A binder for the ribosomal silencing factor RsfS faces a chemically mixed surface. Aromatic and aliphatic side chains lie among acids, bases and the exposed backbone of loops, so the binder must cover greasy patches without leaving polar groups buried and unpartnered.

The target sequence: MTANELVKNTVKILDSKKAEELVAIRVKDLTILAEYFIIANGTSNTQVKMLADEVEYQLGEMGIKPHKVEGYQSGNWIVLDYIDVVVHIFLTETREFYSLERLWADGDVLNTETILGEN

The starting design, a 76-residue minibinder: GIDPKENPLLAVLAFLMAMMSMRRYESMSDEELLAELDRLEKSSGARREAVRPLKAVIEDDPGFWSRYIAERRELR

In silico complex, binder last:
Amino acid sequence: MTANELVKNTVKILDSKKAEELVAIRVKDLTILAEYFIIANGTSNTQVKMLADEVEYQLGEMGIKPHKVEGYQSGNWIVLDYIDVVVHIFLTETREFYSLERLWADGDVLNTETILGEN
Amino acid sequence: GIDPKENPLLAVLAFLMAMMSMRRYESMSDEELLAELDRLEKSSGARREAVRPLKAVIEDDPGFWSRYIAERRELR
Repeated sequence: MTANELVKNTVKILDSKKAEELVAIRVKDLTILAEYFIIANGTSNTQVKMLADEVEYQLGEMGIKPHKVEGYQSGNWIVLDYIDVVVHIFLTETREFYSLERLWADGDVLNTETILGEN
Repeated sequence: GIDPKENPLLAVLAFLMAMMSMRRYESMSDEELLAELDRLEKSSGARREAVRPLKAVIEDDPGFWSRYIAERRELR
């Protein structure tokens, strides 16, 4: 599965589970850490964990496993590291604290409405 | 807060979120980066909390940064 296909599948999963403020950003020109970041919110620690569980479960059904997972225990900021794609699931208050506007200013934000319109 | 002992990737990502041009820092040695993190912590009130977790990781594990960057290059 290509990095672009992984982004599309993950965006569809998170949208289907009502993740808030869902954004996909191409970060290849900003860092060597990944090609894409996917960022979304849950409104409670329980919802944050559920969103992470669902992404991991559905991608796992496709044979895709994360290289590393961090932050699961607290549910404030869970990272699912798929190497070329890094998924960030925040509690809303935590996302506001880290202020993401500078990342978006320099990143290439994907059109998630287009992704969700594709089957 | 981020617990840097348990969450080194989150510490790196908090720094990335605070900085925009990570490429500059990815070429630094651990010593160079630690000096820069110390400077940013003192001069930037708004971003101080995003910088502190990575500073703590490097202070506790000298060589962390160089190894982490090398590992990401190999994986990618």

All structures and outcomes here are computed predictions about the interface, not measurements. Each round makes its swaps in the incumbent, the best design so far, and is compared with it.

## Round 1: I2A and M20F

True or false: the I2A, M20F variant would outperform the incumbent in binding RsfS.

Prediction: False, the two would tie. The binder's I2 rests on target W77, and alanine gives that up. Loop residue M20 lies against target R102, L103 and D106, while phenylalanine keeps only R102. Binder V12 and L13 gain contact with target L33, which may offset the losses.

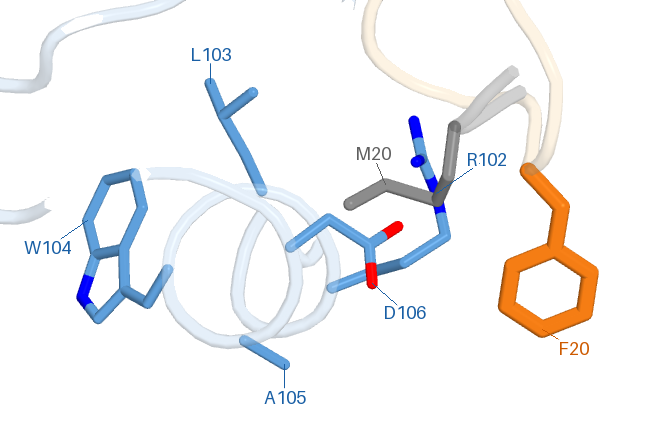
M20F near target R102, L103 and D106, with the old side chain gray, the new one orange and target residues blue. Here and below, any dashes link polar atoms that lie close in one sampled model; only those that persist from model to model count as bonds in the text.

## Round 2: E6F

True or false: E6F would boost affinity for the target.

Prediction: False, affinity goes down. The binder's E6, in a loop, only grazes target E70, and phenylalanine finds no steady partner. Nearby, binder N7 loses its hydrogen bond to the backbone of target G71, and binder L9 its backbone hydrogen bond to target E70. The swap probably acts indirectly, by unsettling the approach to helix 1.

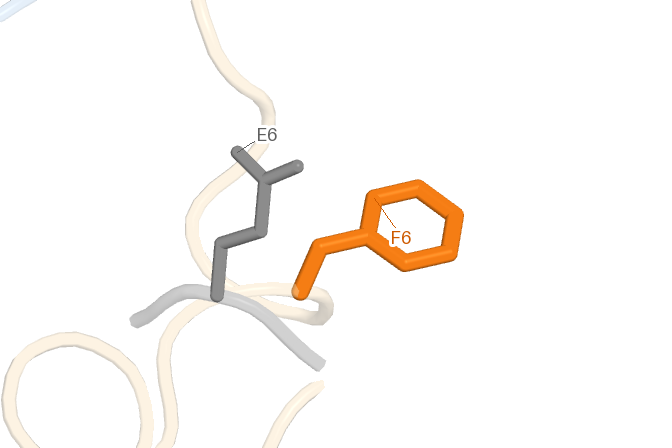
E6F, with the old binder laid onto the new pose and no target residue close enough to draw.

## Round 3: A18R and L75V

Does binding get worse or better with A18R and L75V?

Prediction: Much worse, most likely. In the incumbent, A18 of helix 1 hydrogen-bonds through its backbone to target R102, and L75 of helix 5 packs against target H67 and I83. The variant cannot be placed confidently, so its contacts are unknown. Arginine may crowd the interface or valine may fall short, but the two cannot be separated.

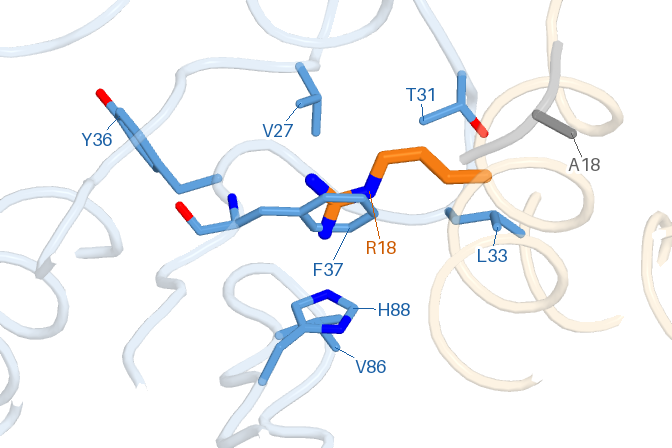
A18R, with the variant laid onto the earlier pose, near target T31, L33, F37 and H88.

## Round 4: E26W and Y68W

Should the E26W, Y68W variant be considered a downgrade?

Prediction: No, essentially a lateral move. The binder's E26, in helix 2, hydrogen-bonds to target T31 and the backbone of I32; tryptophan keeps only packing on I32. At binder position 68, either ring leans on target L33. Binder R23 shifts its hydrogen bond from the backbone of target K28 to that of D29, so this loop keeps a polar tether.

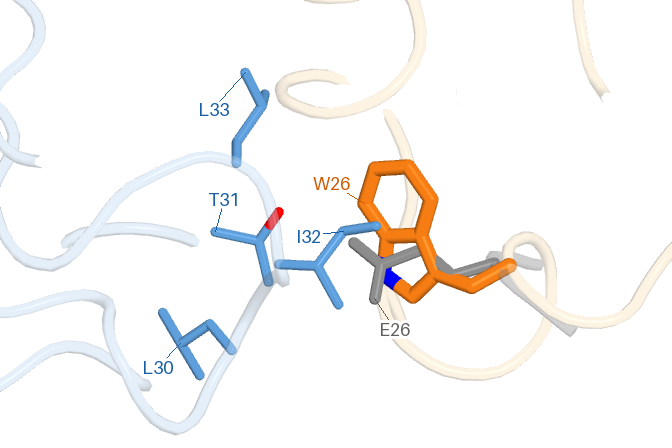
E26W beside target L30, T31, I32 and L33.

## Round 5: E49R

Does E49R improve complementarity at the interface?

Prediction: No, binding is unchanged. Both side chains, on the binder's helix 4, lie against target F97, and arginine adds a hydrogen bond to its backbone. Such a bond must compete with water, which may be why it brings no net gain.

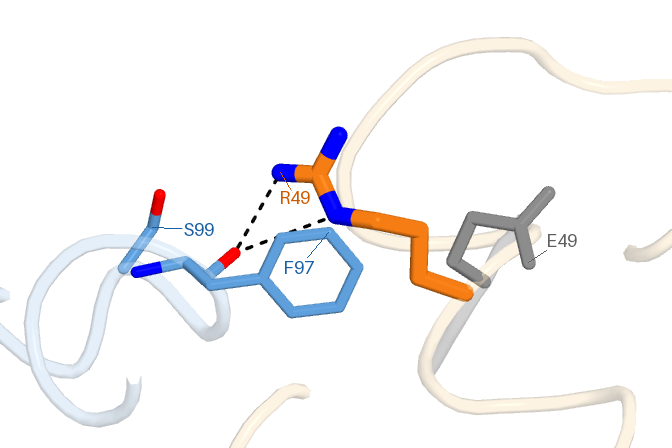
E49R beside target F97 and S99.

## Round 6: R76H

True or false: the R76H variant would bind better than the incumbent.

Prediction: False, it would underperform badly. The binder's last residue, R76, forms a salt bridge with target D84, hydrogen-bonds to the backbone of I32 and packs against A34 and I83. With histidine, no reliable binding arrangement emerges. Shorter and mostly neutral, it probably cannot replace arginine's reach and charge.

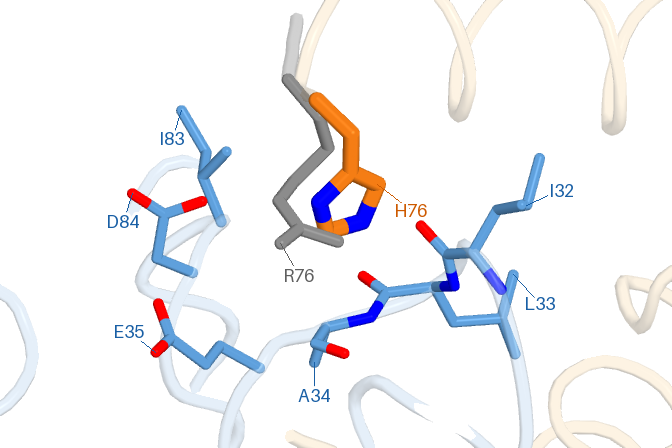
R76H, with the variant laid onto the earlier pose, near target I32, A34, I83 and D84.

## Round 7: L13V and R76I

True or false: L13V with R76I would raise affinity.

Prediction: False, affinity drops steeply. In helix 1, the binder's L13 covers target W77, V79 and H88, and valine no longer reaches V79. Isoleucine at binder position 76 merely brushes target I32, with no salt bridge or hydrogen bond. Round 6 makes the lost arginine the likelier cause, though L13V may contribute.

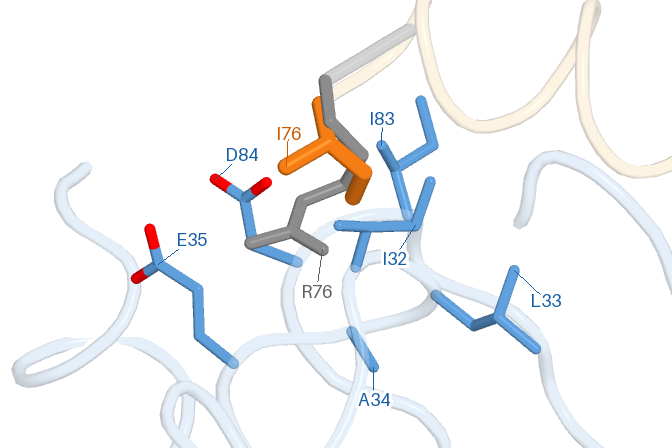
R76I near target I32, A34, I83 and D84.

## Round 8: N7R and R47D

Is binding worse or better with N7R and R47D?

Prediction: Worse, most likely. The binder's loop residue N7 hydrogen-bonds to the backbone of target G71, whereas arginine only rests there. R47D removes a like-charge pairing between helix 4 and target R102, but the aspartate hardly reaches R102 and forms no salt bridge. The lost hydrogen bond is a plausible cause, though neither swap is tested alone.

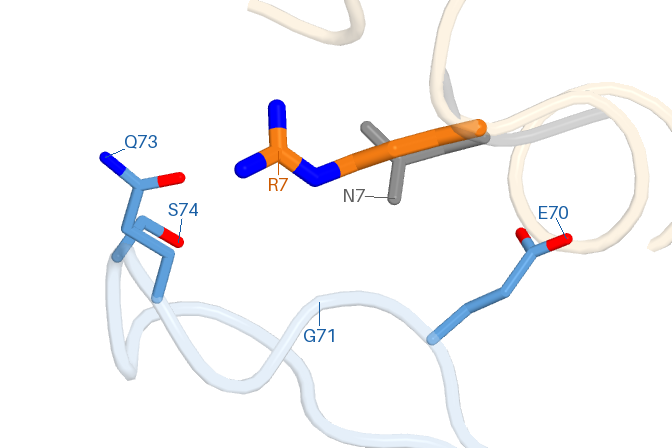
N7R near target E70, G71, Q73 and S74.

## Round 9: R72I

Would R72I count as a downgrade from the incumbent?

Prediction: Yes, a large downgrade. From helix 5, the binder's R72 hydrogen-bonds to the backbones of target L33 and I83, packs on L33 and forms a salt bridge with D81. The variant has no dependable placement. Isoleucine offers neither side-chain hydrogen bonds nor charge, so it probably leaves those polar groups unpartnered.

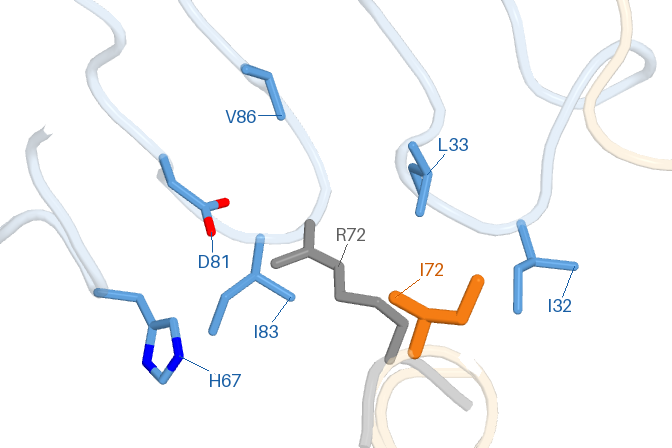
R72I, with the variant laid onto the earlier pose, near target L33, D81 and I83.

## Round 10: R47K

Does R47K give a better fit to the target?

Prediction: No, binding stays the same. The binder's R47 sits close to target R102, positive against positive, while lysine makes no lasting contact. Since moving the charge away gains nothing, the repulsion is probably mild.

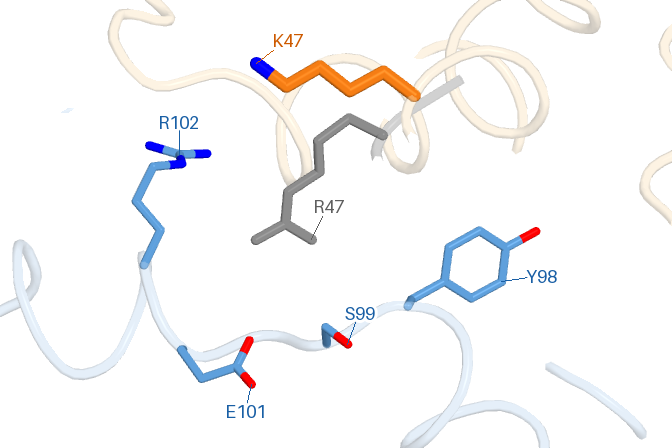
R47K near target Y98, S99, E101 and R102.

## Round 11: L9R and L75K

True or false: the L9R, L75K variant would outbind the incumbent.

Prediction: False, it would underperform. The binder's L9, in helix 1, packs against target E70, V79 and D81. Arginine keeps the backbone hydrogen bond to E70 and adds a salt bridge with it, but leaves V79 and D81 and approaches the positive target K68. Binder K75 retains leucine's contacts with target H67 and I83. The salt bridge may not repay the lost packing, although the lysine could share the blame.

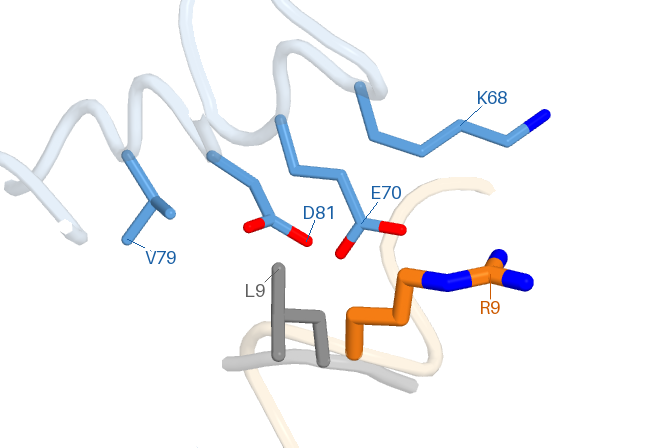
L9R among target K68, E70, V79 and D81.

## Round 12: L10E and E49K

True or false: L10E with E49K would strengthen binding.

Prediction: False, affinity falls. In helix 1, the binder's L10 packs against target E70, W77 and V79. Glutamate loses V79 and brings its negative charge close to E70, while binder N7 loses its bond to target G71. Binder K49 engages target F97 just as arginine does in the tie of round 5, so suspicion falls on L10E.

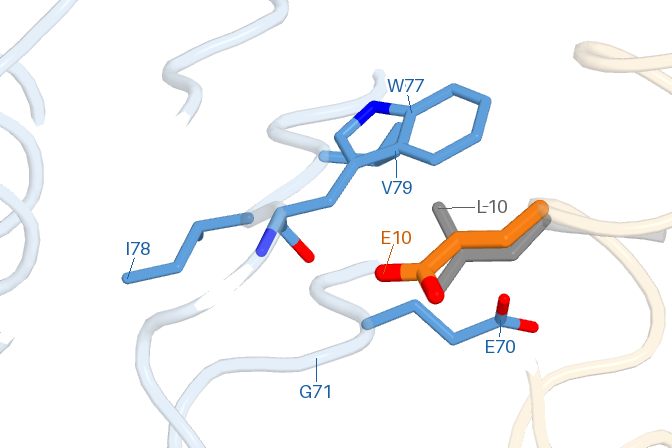
L10E near target E70, G71, W77 and V79.

## Round 13: R73M

Does R73M make binding worse or better?

Prediction: Most likely neither. The binder's R73, in helix 5, lies against target I32, which methionine only skims. Unlike its neighbor R72, this arginine has no polar partner on the target, which may explain why it is replaceable.

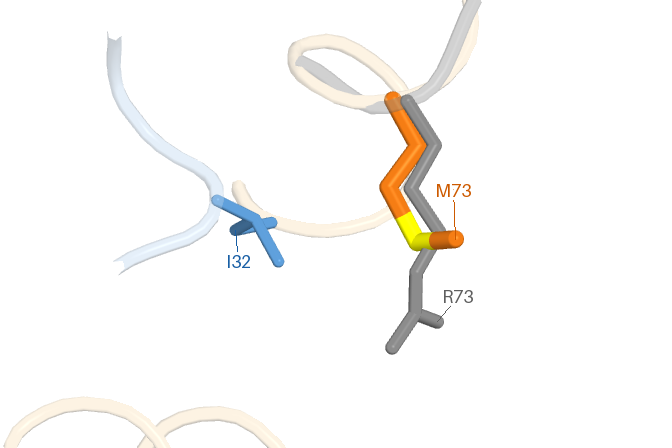
R73M beside target I32.

## Round 14: R23A and E26L

Is the R23A, E26L variant a downgrade?

Prediction: Yes, a severe one. Alanine drops binder R23's hydrogen bond to the backbone of target K28 and its packing on T31. Leucine at binder position 26 still touches target I32 but cannot make glutamate's hydrogen bonds. Round 4 tolerates losing E26 while R23 still holds the loop, so the trouble may be removing both of helix 2's polar tethers together.

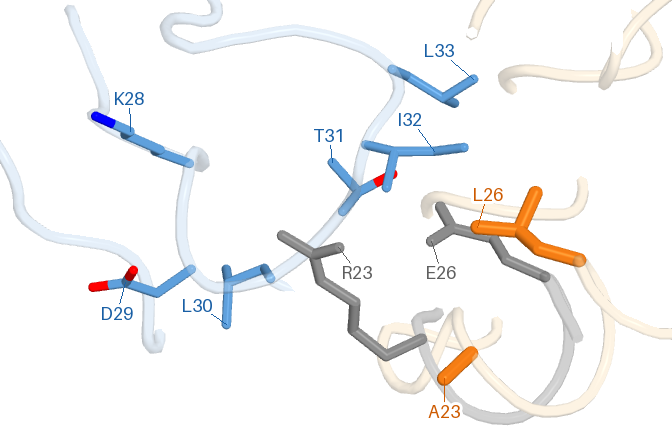
R23A and E26L along target K28 to L33.

## Round 15: A14V and A50R

Do A14V and A50R improve complementarity?

Prediction: No, binding is level. In helix 1, valine keeps binder A14's contact with target W77 and also reaches Y98. In helix 4, arginine keeps binder A50's contact with Y98 and adds hydrogen bonds to the backbones of target F97 and Y98. Meanwhile binder M17 and R73 slip off target L103 and I32, respectively, perhaps cancelling the gains.

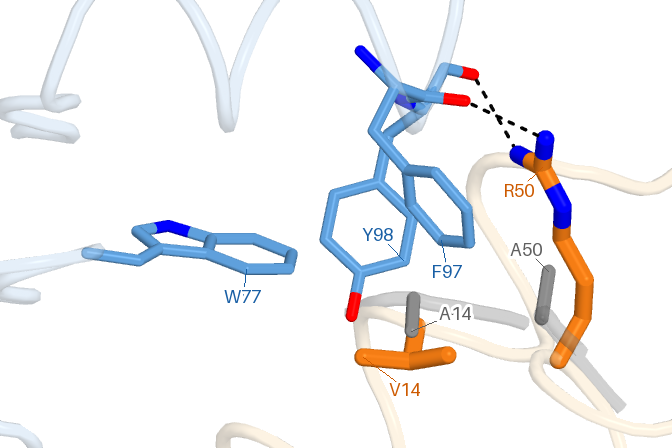
A14V and A50R near target W77, F97 and Y98.

## Round 16: L13H and E49A

True or false: the L13H, E49A variant would outperform the incumbent.

Prediction: True, it would, and it becomes the new incumbent. At binder position 13, histidine keeps target H88 but trades W77 and V79 for F37 and V86. Its flat, partly polar ring may suit this patch of the target's strands. Binder A49 still touches target F97, now without a charge. Either swap could be responsible.

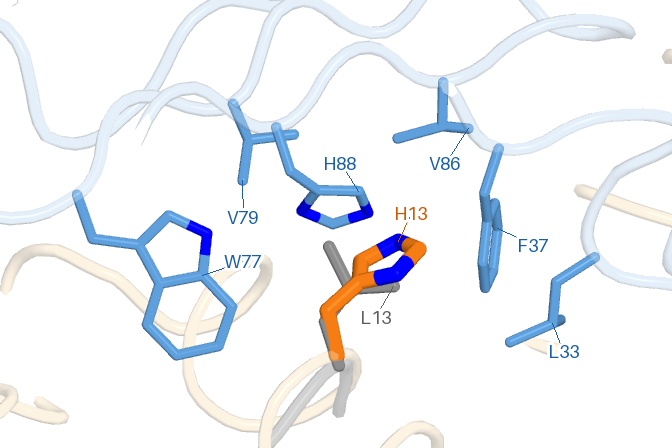
L13H among target F37, W77, V79, V86 and H88.

## Round 17: R23V

True or false: R23V would boost the new incumbent's affinity.

Prediction: False, affinity stays level. The binder's R23 hydrogen-bonds to the backbone of target K28, whereas valine only grazes target L30. Binder E26 is still present, which fits the idea that either polar tether can hold this loop.

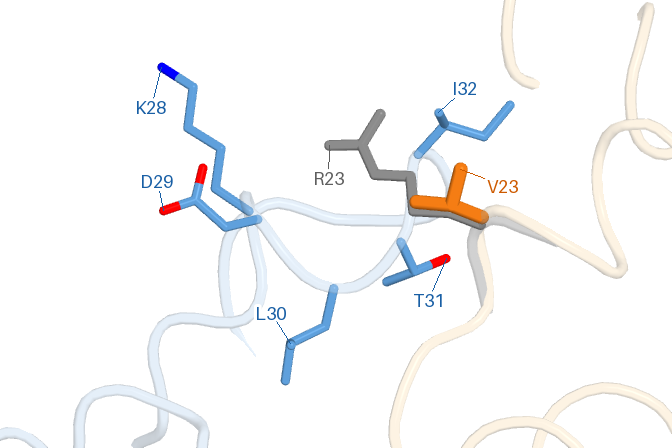
R23V beside target K28 to I32.

## Round 18: M20P

Does binding get worse or better with M20P?

Prediction: Better, most likely, and the swap is kept. The incumbent's M20 packs against target L103 and D106, while proline scarcely touches D106, so local contacts do not explain the gain. Proline may stiffen the loop after helix 1 in a favorable shape. Elsewhere, binder H13 gains target L33 and binder R23 gains target L30, though binder R73 leaves target I32.

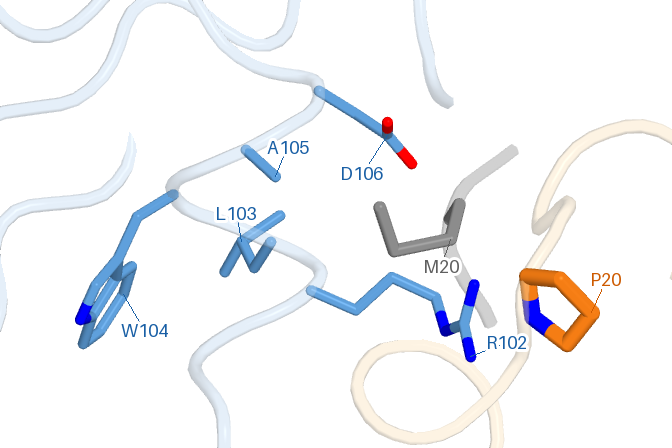
M20P near target R102, L103 and D106.

## What RsfS asks of a binder

The best design carries L13H, E49A and M20P. It is predicted to bind far better than the start, with a confidently modelled interface.

Its sequence: GIDPKENPLLAVHAFLMAMPSMRRYESMSDEELLAELDRLEKSSGARRAAVRPLKAVIEDDPGFWSRYIAERRELR

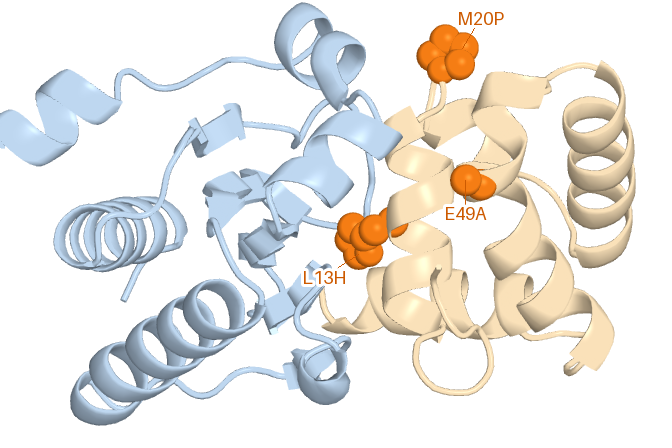
The final complex, with the target pale blue, the binder pale orange and the side chains that differ from the start as orange spheres.

The predictions favor arginine at binder positions 72 and 76, where it pairs with target D81 and D84 and bonds to loop backbone. Along helix 1, they favor leucines at 9 and 10 over target V79, preceded by an undisturbed E6 and N7. They also favor histidine at 13, against target F37, V86 and H88, together with alanine at 49, and proline in the loop at 20. Helix 2 appears to need a hydrogen-bonding side chain at 23 or 26 to hold the target's K28 to I32 loop.

Binder positions 47 and 73 look tolerant, and extra hydrogen bonds from 49 or 50 bring no predicted gain. The changes to avoid, on these predictions, are replacing either anchoring arginine, stripping both polar tethers from helix 2 and, less certainly, putting charges on helix 1's contact face.